Editing a minibinder against A-type ATP synthase subunit F

The target is A-type ATP synthase subunit F from Candidatus Woesearchaeota: MAEEKEFKIVAVGGPEFTVGFKLAGIETIETTDPKEDFEKLMVDQSIGIIICDDDVLKELPEQLREDIEAKVKPVTVALSTTTAAQETLRKKIIKSIGVDLWSKEK

The starting design is an 87-residue minibinder: PSEEEIKKEIQEYFHEVMLEQIEIIKEVINENKKKISEPMALDLLRILEKSVKKNADKYSPEQLKEVEKELKELKKFIKKLYKELNQ

The two are predicted to dock like this:
């Protein structure tokens, strides 16, 4: 029986949405142009799951949003931005240790 | 703040965020079980497991034990969910 192929899992949203996923080891896209980003994501055969801020999905043109919802792969899951712990966590760490762990790019 | 206070704050934050991420991932899988395959769900779990191992020193022993328990429960949930779907 053939093994299922590898796929990527990507979280898409603003910095406060993506920070918790990044800490959990999930690849993130801090989007500034959701339409362009999703047009690329929808044709990327390596992506299996997109976890996206619901506010980002609502910014998309209606036709693109319907196309995203209809696709079997990638599976796009909308989540609310009310997980305020993500932003609070970042601020608490900066306040506690004086270093923004999320601003470093290595 | 003292070095001990900073360490405790880091531990609390890693613990809190990881528990929240485990619950978020469980809900993602449960709400999308017809679209997300069991191998995909287990890959999500594996990502979380690797993150916890990589950052094990960011947790107190008690916090790490709790997070590892929650990851075991997520694995059981995934296997049960897809066993029921495949019947």
């Amino acid at each position: 029986m053939a093994e299922e192929k590898e796929f990527k899992i990507v979280a898409v949203g603003g910095p406060e949405f993506t920070v918790g996923f990044k800490l959990a080891g999930i690849e993130t896209i801090e989007t500034t142009d959701p339409k362009e980003d999703f047009e690329k994501l929808m044709v990327d055969q390596s992506i299996g799951i997109i976890i996206c801020d619901d506010d980002v999905l609502k910014e998309l043109p209606e036709q693109l949003r319907e196309d995203i919802e209809a696709k079997v792969k990638p599976v796009t899951v909308a989540l609310s931005t009310t997980t305020a712990a993500q932003e609070t966590l970042r601020k608490k760490i900066i306040k506690s240790i004086g270093v923004d762990l999320w601003s470093k790019e290595k | 703040p003292s070095e001990e206070e900073i360490k405790k704050e880091i531990q609390e934050y890693f613990h809190e965020v990881m528990l929240e991420q485990i619950e978020i991932i469980k809900e993602v899988i449960n709400e999308n079980k017809k679209k997300i395959s069991e191998p995909m769900a287990l890959d999500l779990l594996r990502i979380l497991e690797k993150s916890v191992k990589k950052n094990a020193d960011k947790y107190s022993p008690e916090q790490l034990k709790e997070v590892e328990k929650e990851l075991k429960e997520l694995k059981k949930f995934i296997k049960k969910l897809y066993k029921e779907l495949n019947q």

The site on the target is largely hydrophobic. It includes a helix carrying G20, F21, L23 and A24, the loop after it, strands carrying I9, I49, V75 and V77, and a later helical stretch around L89 to I97. The binder meets it with its first two helices and the loop between them.

All structures and effects on binding here are computed predictions, not measurements. Each candidate is made from the running best, initially the starting design, and compared with it.

Does V17→F + M40→K affect binding? In the binder's first helix, V17 rests against target L23, while M40 in the second covers target F7, G48 and I49. Predicted binding weakens sharply, and the candidate cannot be placed reliably on the target. A charged lysine on a greasy patch could be responsible, as could crowding by phenylalanine, but the two effects can't be separated.

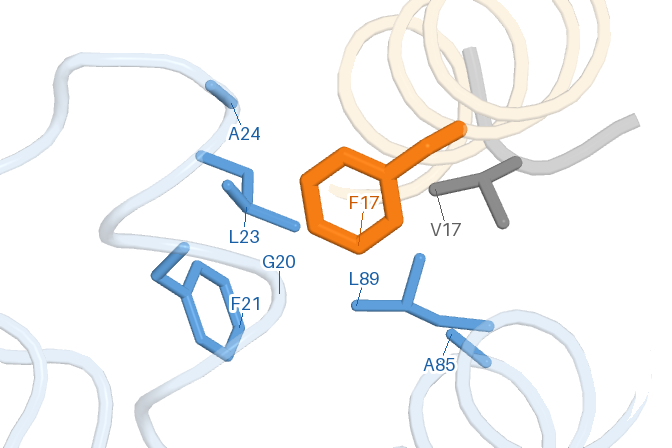
V17→F near target G20, L23 and L89, with the old side chain gray, the new one orange and target residues blue. In every panel, a dashed line is a polar contact in that particular model; the description keeps to bonds found in a majority of the models.

How would binding shift with P1→S + V17→Q? The binder's P1 only grazes target S96, and V17 lies against target L23. Binding is predicted to weaken, and no dependable bound arrangement emerges. A polar amide may be a poor neighbor for leucine, though the terminal edit could also contribute.

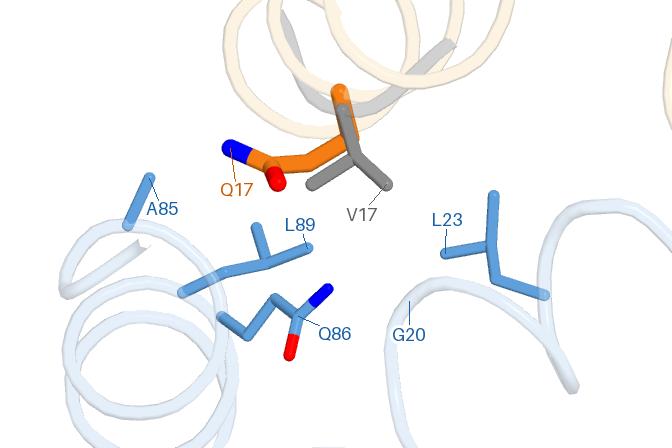
V17→Q, laid onto the earlier design's pose, near target G20, L23 and Q86.

What does I36→Y do to binding? I36 sits in the loop between the binder's helices and contacts target I49. The edit badly impairs modelled binding, leaving the binder's position uncertain. Tyrosine's long, flat side chain probably cannot fit where the compact isoleucine does.

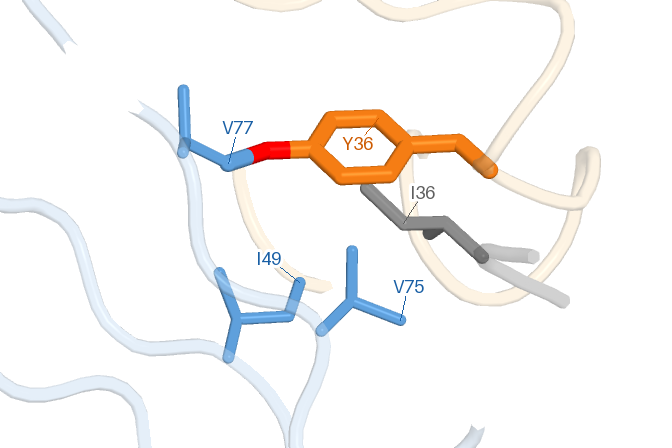
I36→Y beside target I49, V75 and V77.

Does F14→Y change how the binder binds? F14, on the first helix, leans on target L23. It seems to: predicted binding improves, and this becomes the running best. Tyrosine keeps the leucine contact, and the binder's neighboring Y13 gains a hydrogen bond to target W102. The added hydroxyl may suit a partly exposed position, but the contacts at position 14 don't explain the gain.

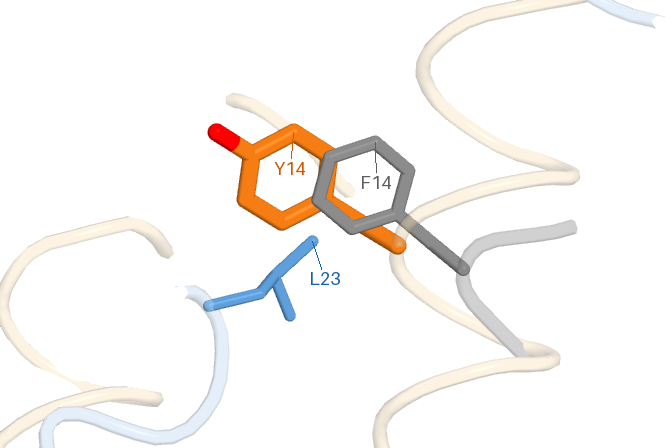
F14→Y beside target L23.

How would binding respond to N32→V? N32, late in the binder's first helix, touches target V77. Computed binding stays about level, so the edit is not carried forward. Valine contacts target V75 instead, while binder V28 picks up target I51 and binder I47 loses target I9. This looks like an even trade of packing.

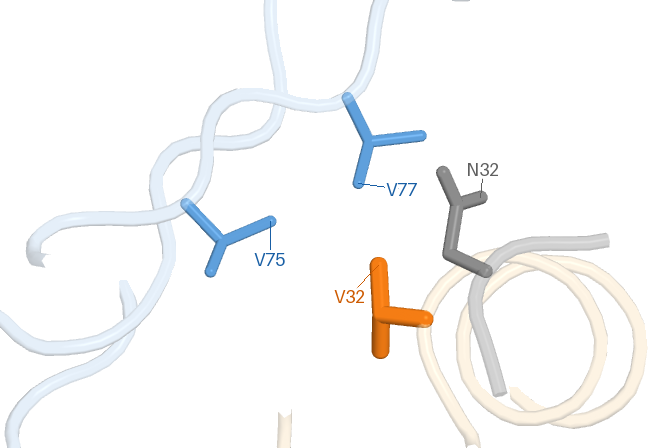
N32→V with target V75 and V77.

What effect does K50→L have? K50, on the binder's second helix, has no lasting contact with the target. The edit impairs predicted binding and is dropped. Leucine finds no steady partner either, and the binder's distant P1 loses its contact with target I97. The local contacts offer no explanation.

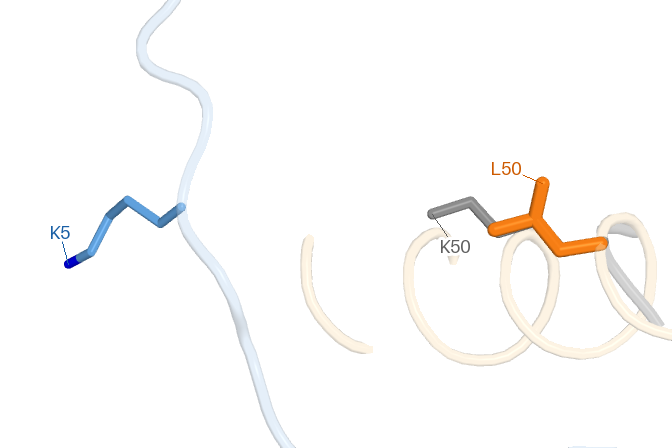
K50→L with target K5.

Does K35→R + D43→S affect binding? K35 ends the binder's first helix against target V75, and D43 in the second lies against target F7. Predicted binding improves, and both edits join the running best. Arginine keeps the V75 contact and hydrogen-bonds to the backbone of target T76, while serine only brushes target F7 and I9. Arginine's hydrogen-bonding reach may help, as may removing a charge beside hydrophobic residues; this candidate can't tell them apart.

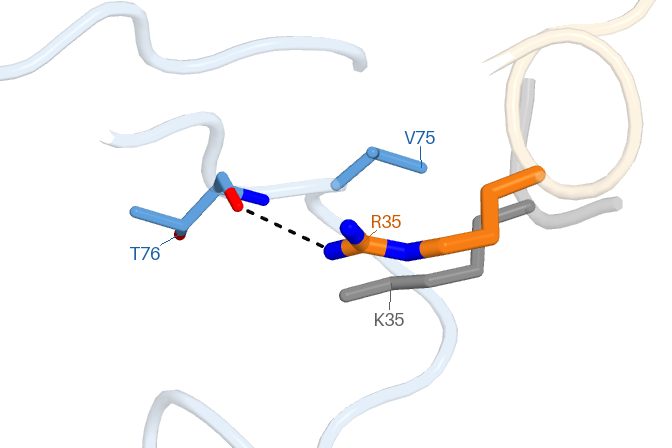
K35→R beside target V75 and T76.

How would binding shift if the binder took on Y13→F? In the running best, this first-helix tyrosine touches target L23, L89, I93 and W102. Binding is expected to stay about the same, and tyrosine remains. Phenylalanine retains only the L23 contact, which suggests that the hydroxyl and the contacts toward the target's C-terminus add little at this stage.

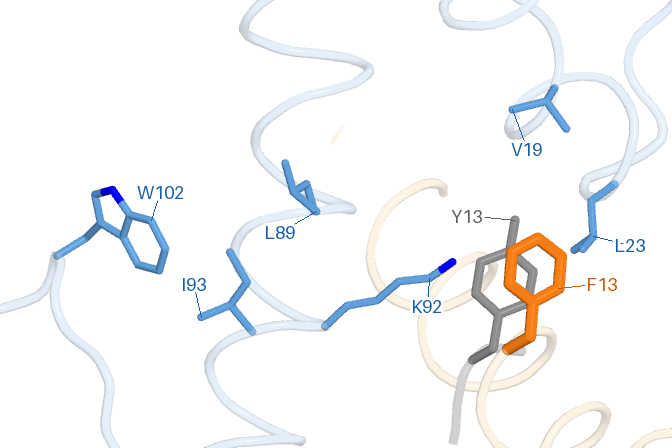
Y13→F among target L23, L89, I93 and W102.

What does I36→Y do in the current running best? The binder's loop isoleucine still sits against target I49. Modelled binding is severely impaired, again with no trustworthy placement on the target. The edits gathered since the earlier attempt apparently make no room for the ring.

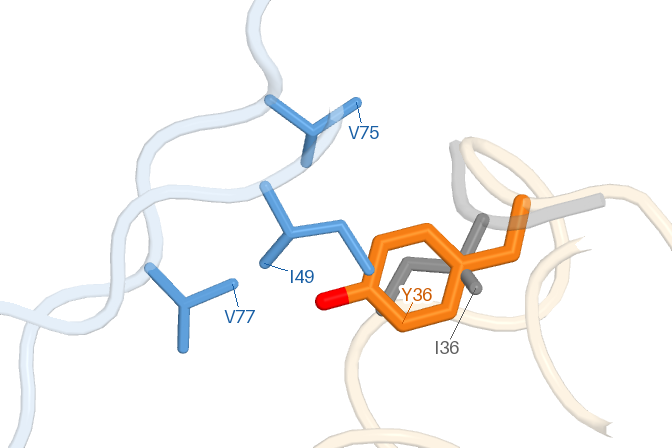
I36→Y, laid onto the earlier design's pose, near target I49, V75 and V77.

Does I24→A alter binding? I24, midway along the binder's first helix, presses on target F21. Predicted binding falls steeply. Alanine loses that contact and only skims target L79; binder E27 now touches L79, and binder L48 loses target A24. The likely cost is a gap beside the aromatic ring that a methyl group cannot fill.

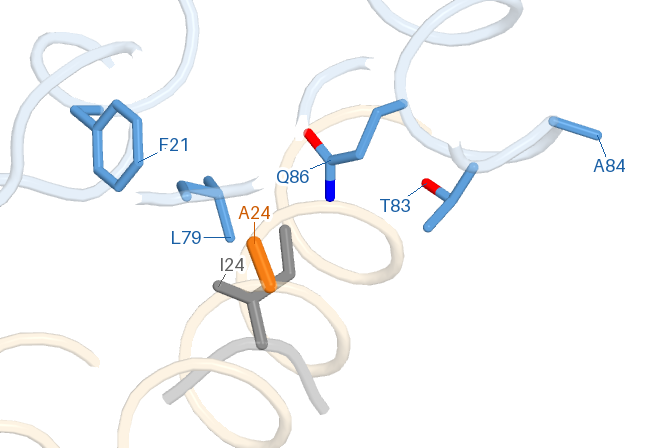
I24→A near target F21, L79 and T83.

How would binding change with I47→L? From the binder's second helix, I47 reaches target I9 and the loop residues G25 and I26. Binding would likely weaken, by the prediction. Leucine holds on to I9 but loses the target loop. The two side chains are the same size, so the position of the branch is probably what matters.

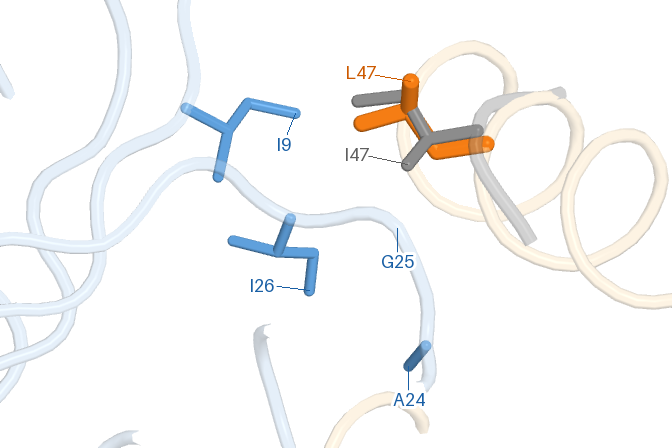
I47→L with target I9, G25 and I26.

What does M18→R do to binding? M18, in the binder's first helix, lies over target A24. It greatly impairs computed binding, and no reliable complex results. Methionine is a flexible, nonpolar cover for the alanine, whereas arginine presumably brings a charge that this surface cannot satisfy.

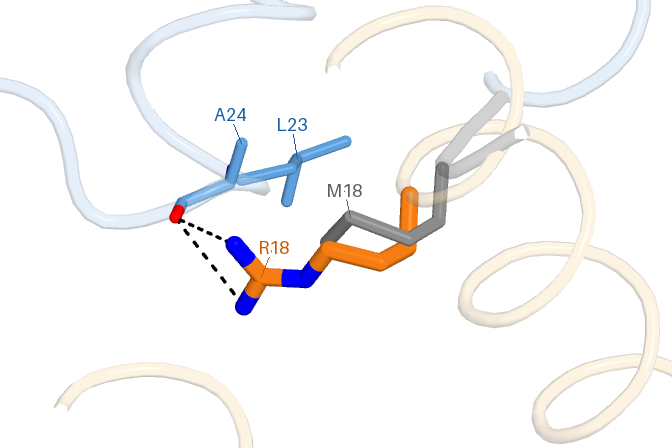
M18→R beside target L23 and A24.

Does Q21→W affect binding? Q21, also in the binder's first helix, nestles against target G20, F21 and A24. Predicted binding becomes far weaker. Tryptophan touches the same residues, but binder M18 and S51 lose their packing against target A24, and binder I24 loses target F21. A new salt bridge from binder E16 to target K92 and a contact from binder I36 to target V75 don't compensate. The large ring seems to wedge its neighbors off the target helix.

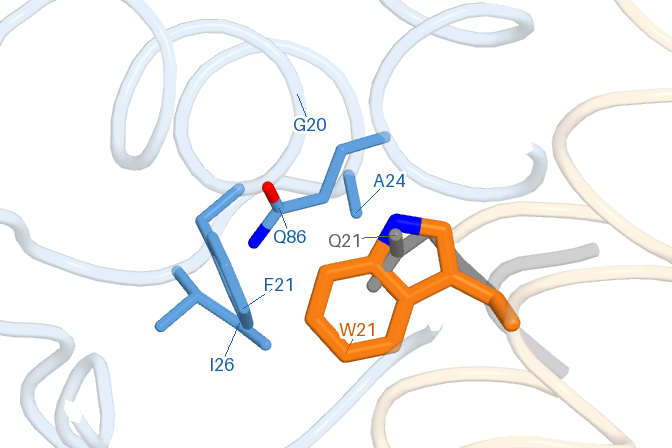
Q21→W against target G20, F21 and A24.

How would binding shift with R35→M? The binder's R35 touches target V75 and hydrogen-bonds to the backbone of target T76. Binding is expected to weaken, so arginine stays. Methionine preserves the packing but cannot donate that bond. This suggests that arginine's polar tip contributes, without settling whether D43→S also helps.

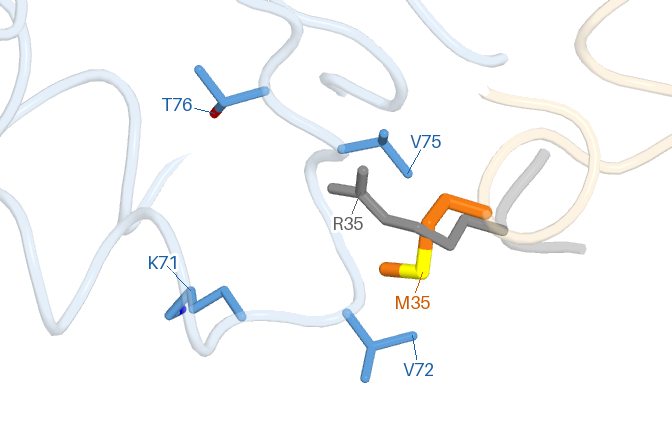
R35→M near target K71, V75 and T76.

What does I36→L do to binding? The old side chain is the binder's loop isoleucine, resting on target I49. The edit strongly impairs predicted binding. Leucine touches both I49 and target V75, and binder P39 gains target E4, though binder M40 loses target G48. These contacts hardly explain so large a drop. Taken with the tyrosine results, it suggests the loop depends on isoleucine's shape, branched close to the backbone.

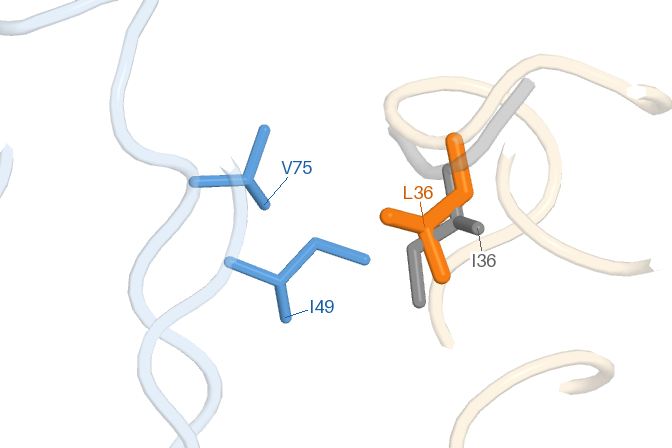
I36→L beside target I49 and V75.

Does M40→L make a difference? M40, early in the binder's second helix, spans target F7, G48 and I49. It seems to: modelled binding improves, and the candidate becomes the running best. Leucine keeps G48 and I49 and gives up F7. A less flexible hydrophobic side chain may settle onto this patch at lower cost, and a preference for nonpolar residues would also fit the poor showing of the candidate containing lysine here.

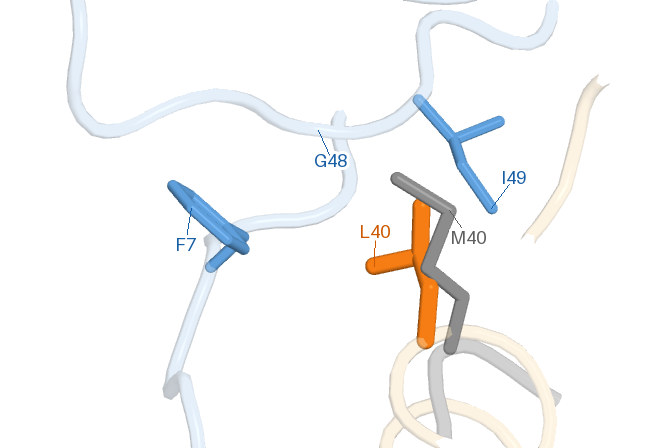
M40→L with target F7, G48 and I49.

How would binding respond to Q21→N + P39→S? The binder's Q21 contacts target G20, F21 and A24, while P39, in the second helix, has no steady target partner. Binding is predicted to weaken greatly. Asparagine hydrogen-bonds to the G20 backbone and keeps A24, but loses F21. Binder S51 gains a hydrogen bond to the backbone of target A24, while binder V17 and L48 lose target Q86 and A24, respectively. The shorter amide may lack the necessary reach, though removing proline could also loosen the nearby turn.

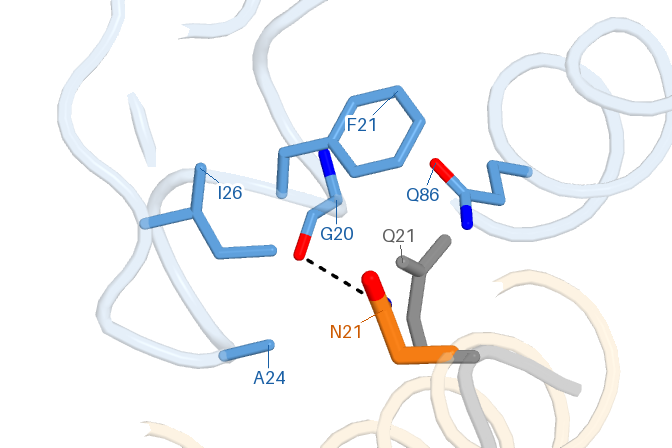
Q21→N against target G20, F21 and A24.

What does L44→Y do to binding? L44, in the binder's second helix, sits on target I9 and I49. It leaves computed binding essentially unchanged, and leucine stays. Tyrosine keeps I9 and exchanges I49 for target I26 and I51, while binder V17 loses target Q86 and binder L48 loses target A24. There appears to be room for a ring here, with gains and losses roughly cancelling.

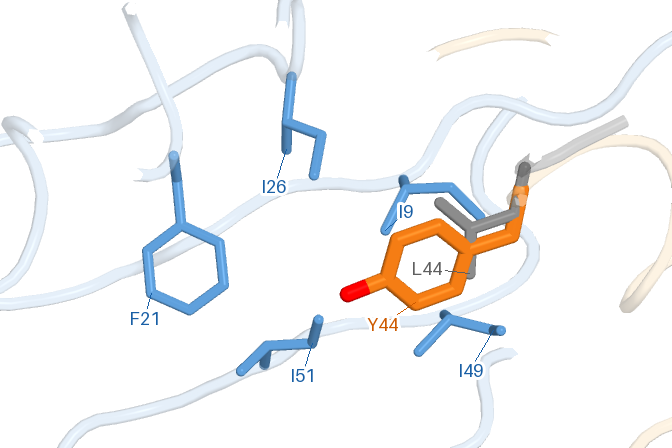
L44→Y among target I9, I26, I49 and I51.

The best design overall carries F14→Y + K35→R + M40→L + D43→S. It is predicted to bind far better than the starting design, with a confidently modelled interface. Its sequence is: PSEEEIKKEIQEYYHEVMLEQIEIIKEVINENKKRISEPLALSLLRILEKSVKKNADKYSPEQLKEVEKELKELKKFIKKLYKELNQ

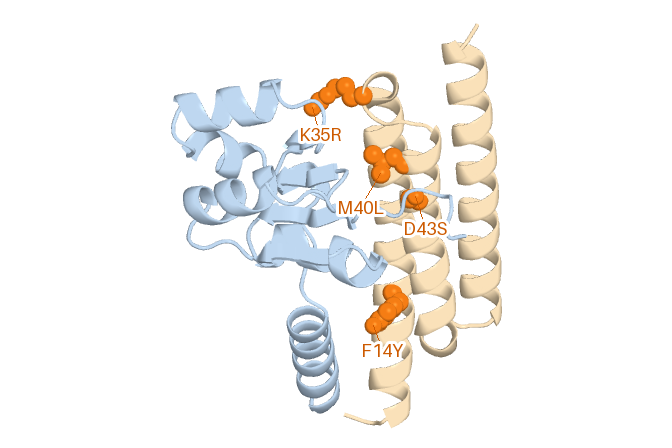
The final complex, with the target pale blue, the binder pale orange and the side chains that differ from the start as orange spheres.

The predictions favor a binder that fits closely, mostly through nonpolar side chains, around the target helix from G20 to A24. On the binder, that means methionine at 18 rather than arginine, isoleucine at 24 rather than a small residue, and glutamine at 21, where tryptophan seems too large and asparagine may be too short. Tyrosine is preferred to phenylalanine at 14. Valine is the safe choice at 17, although its replacements appear only alongside other edits.

Against the target's strands and neighboring loops, the predictions favor isoleucine at binder positions 36 and 47, leucine at 40, and an arginine at 35 that can pack on target V75. Its hydrogen bond to target T76 may help, but does not persist in the final model. Serine at binder position 43 accompanies that arginine, with its own contribution unknown. Binder positions 13, 32 and 44 each tolerate the alternative tried. The things to avoid are new charges against the hydrophobic patches, bulky rings at 21 or 36, and the assumption that leucine can stand in for isoleucine.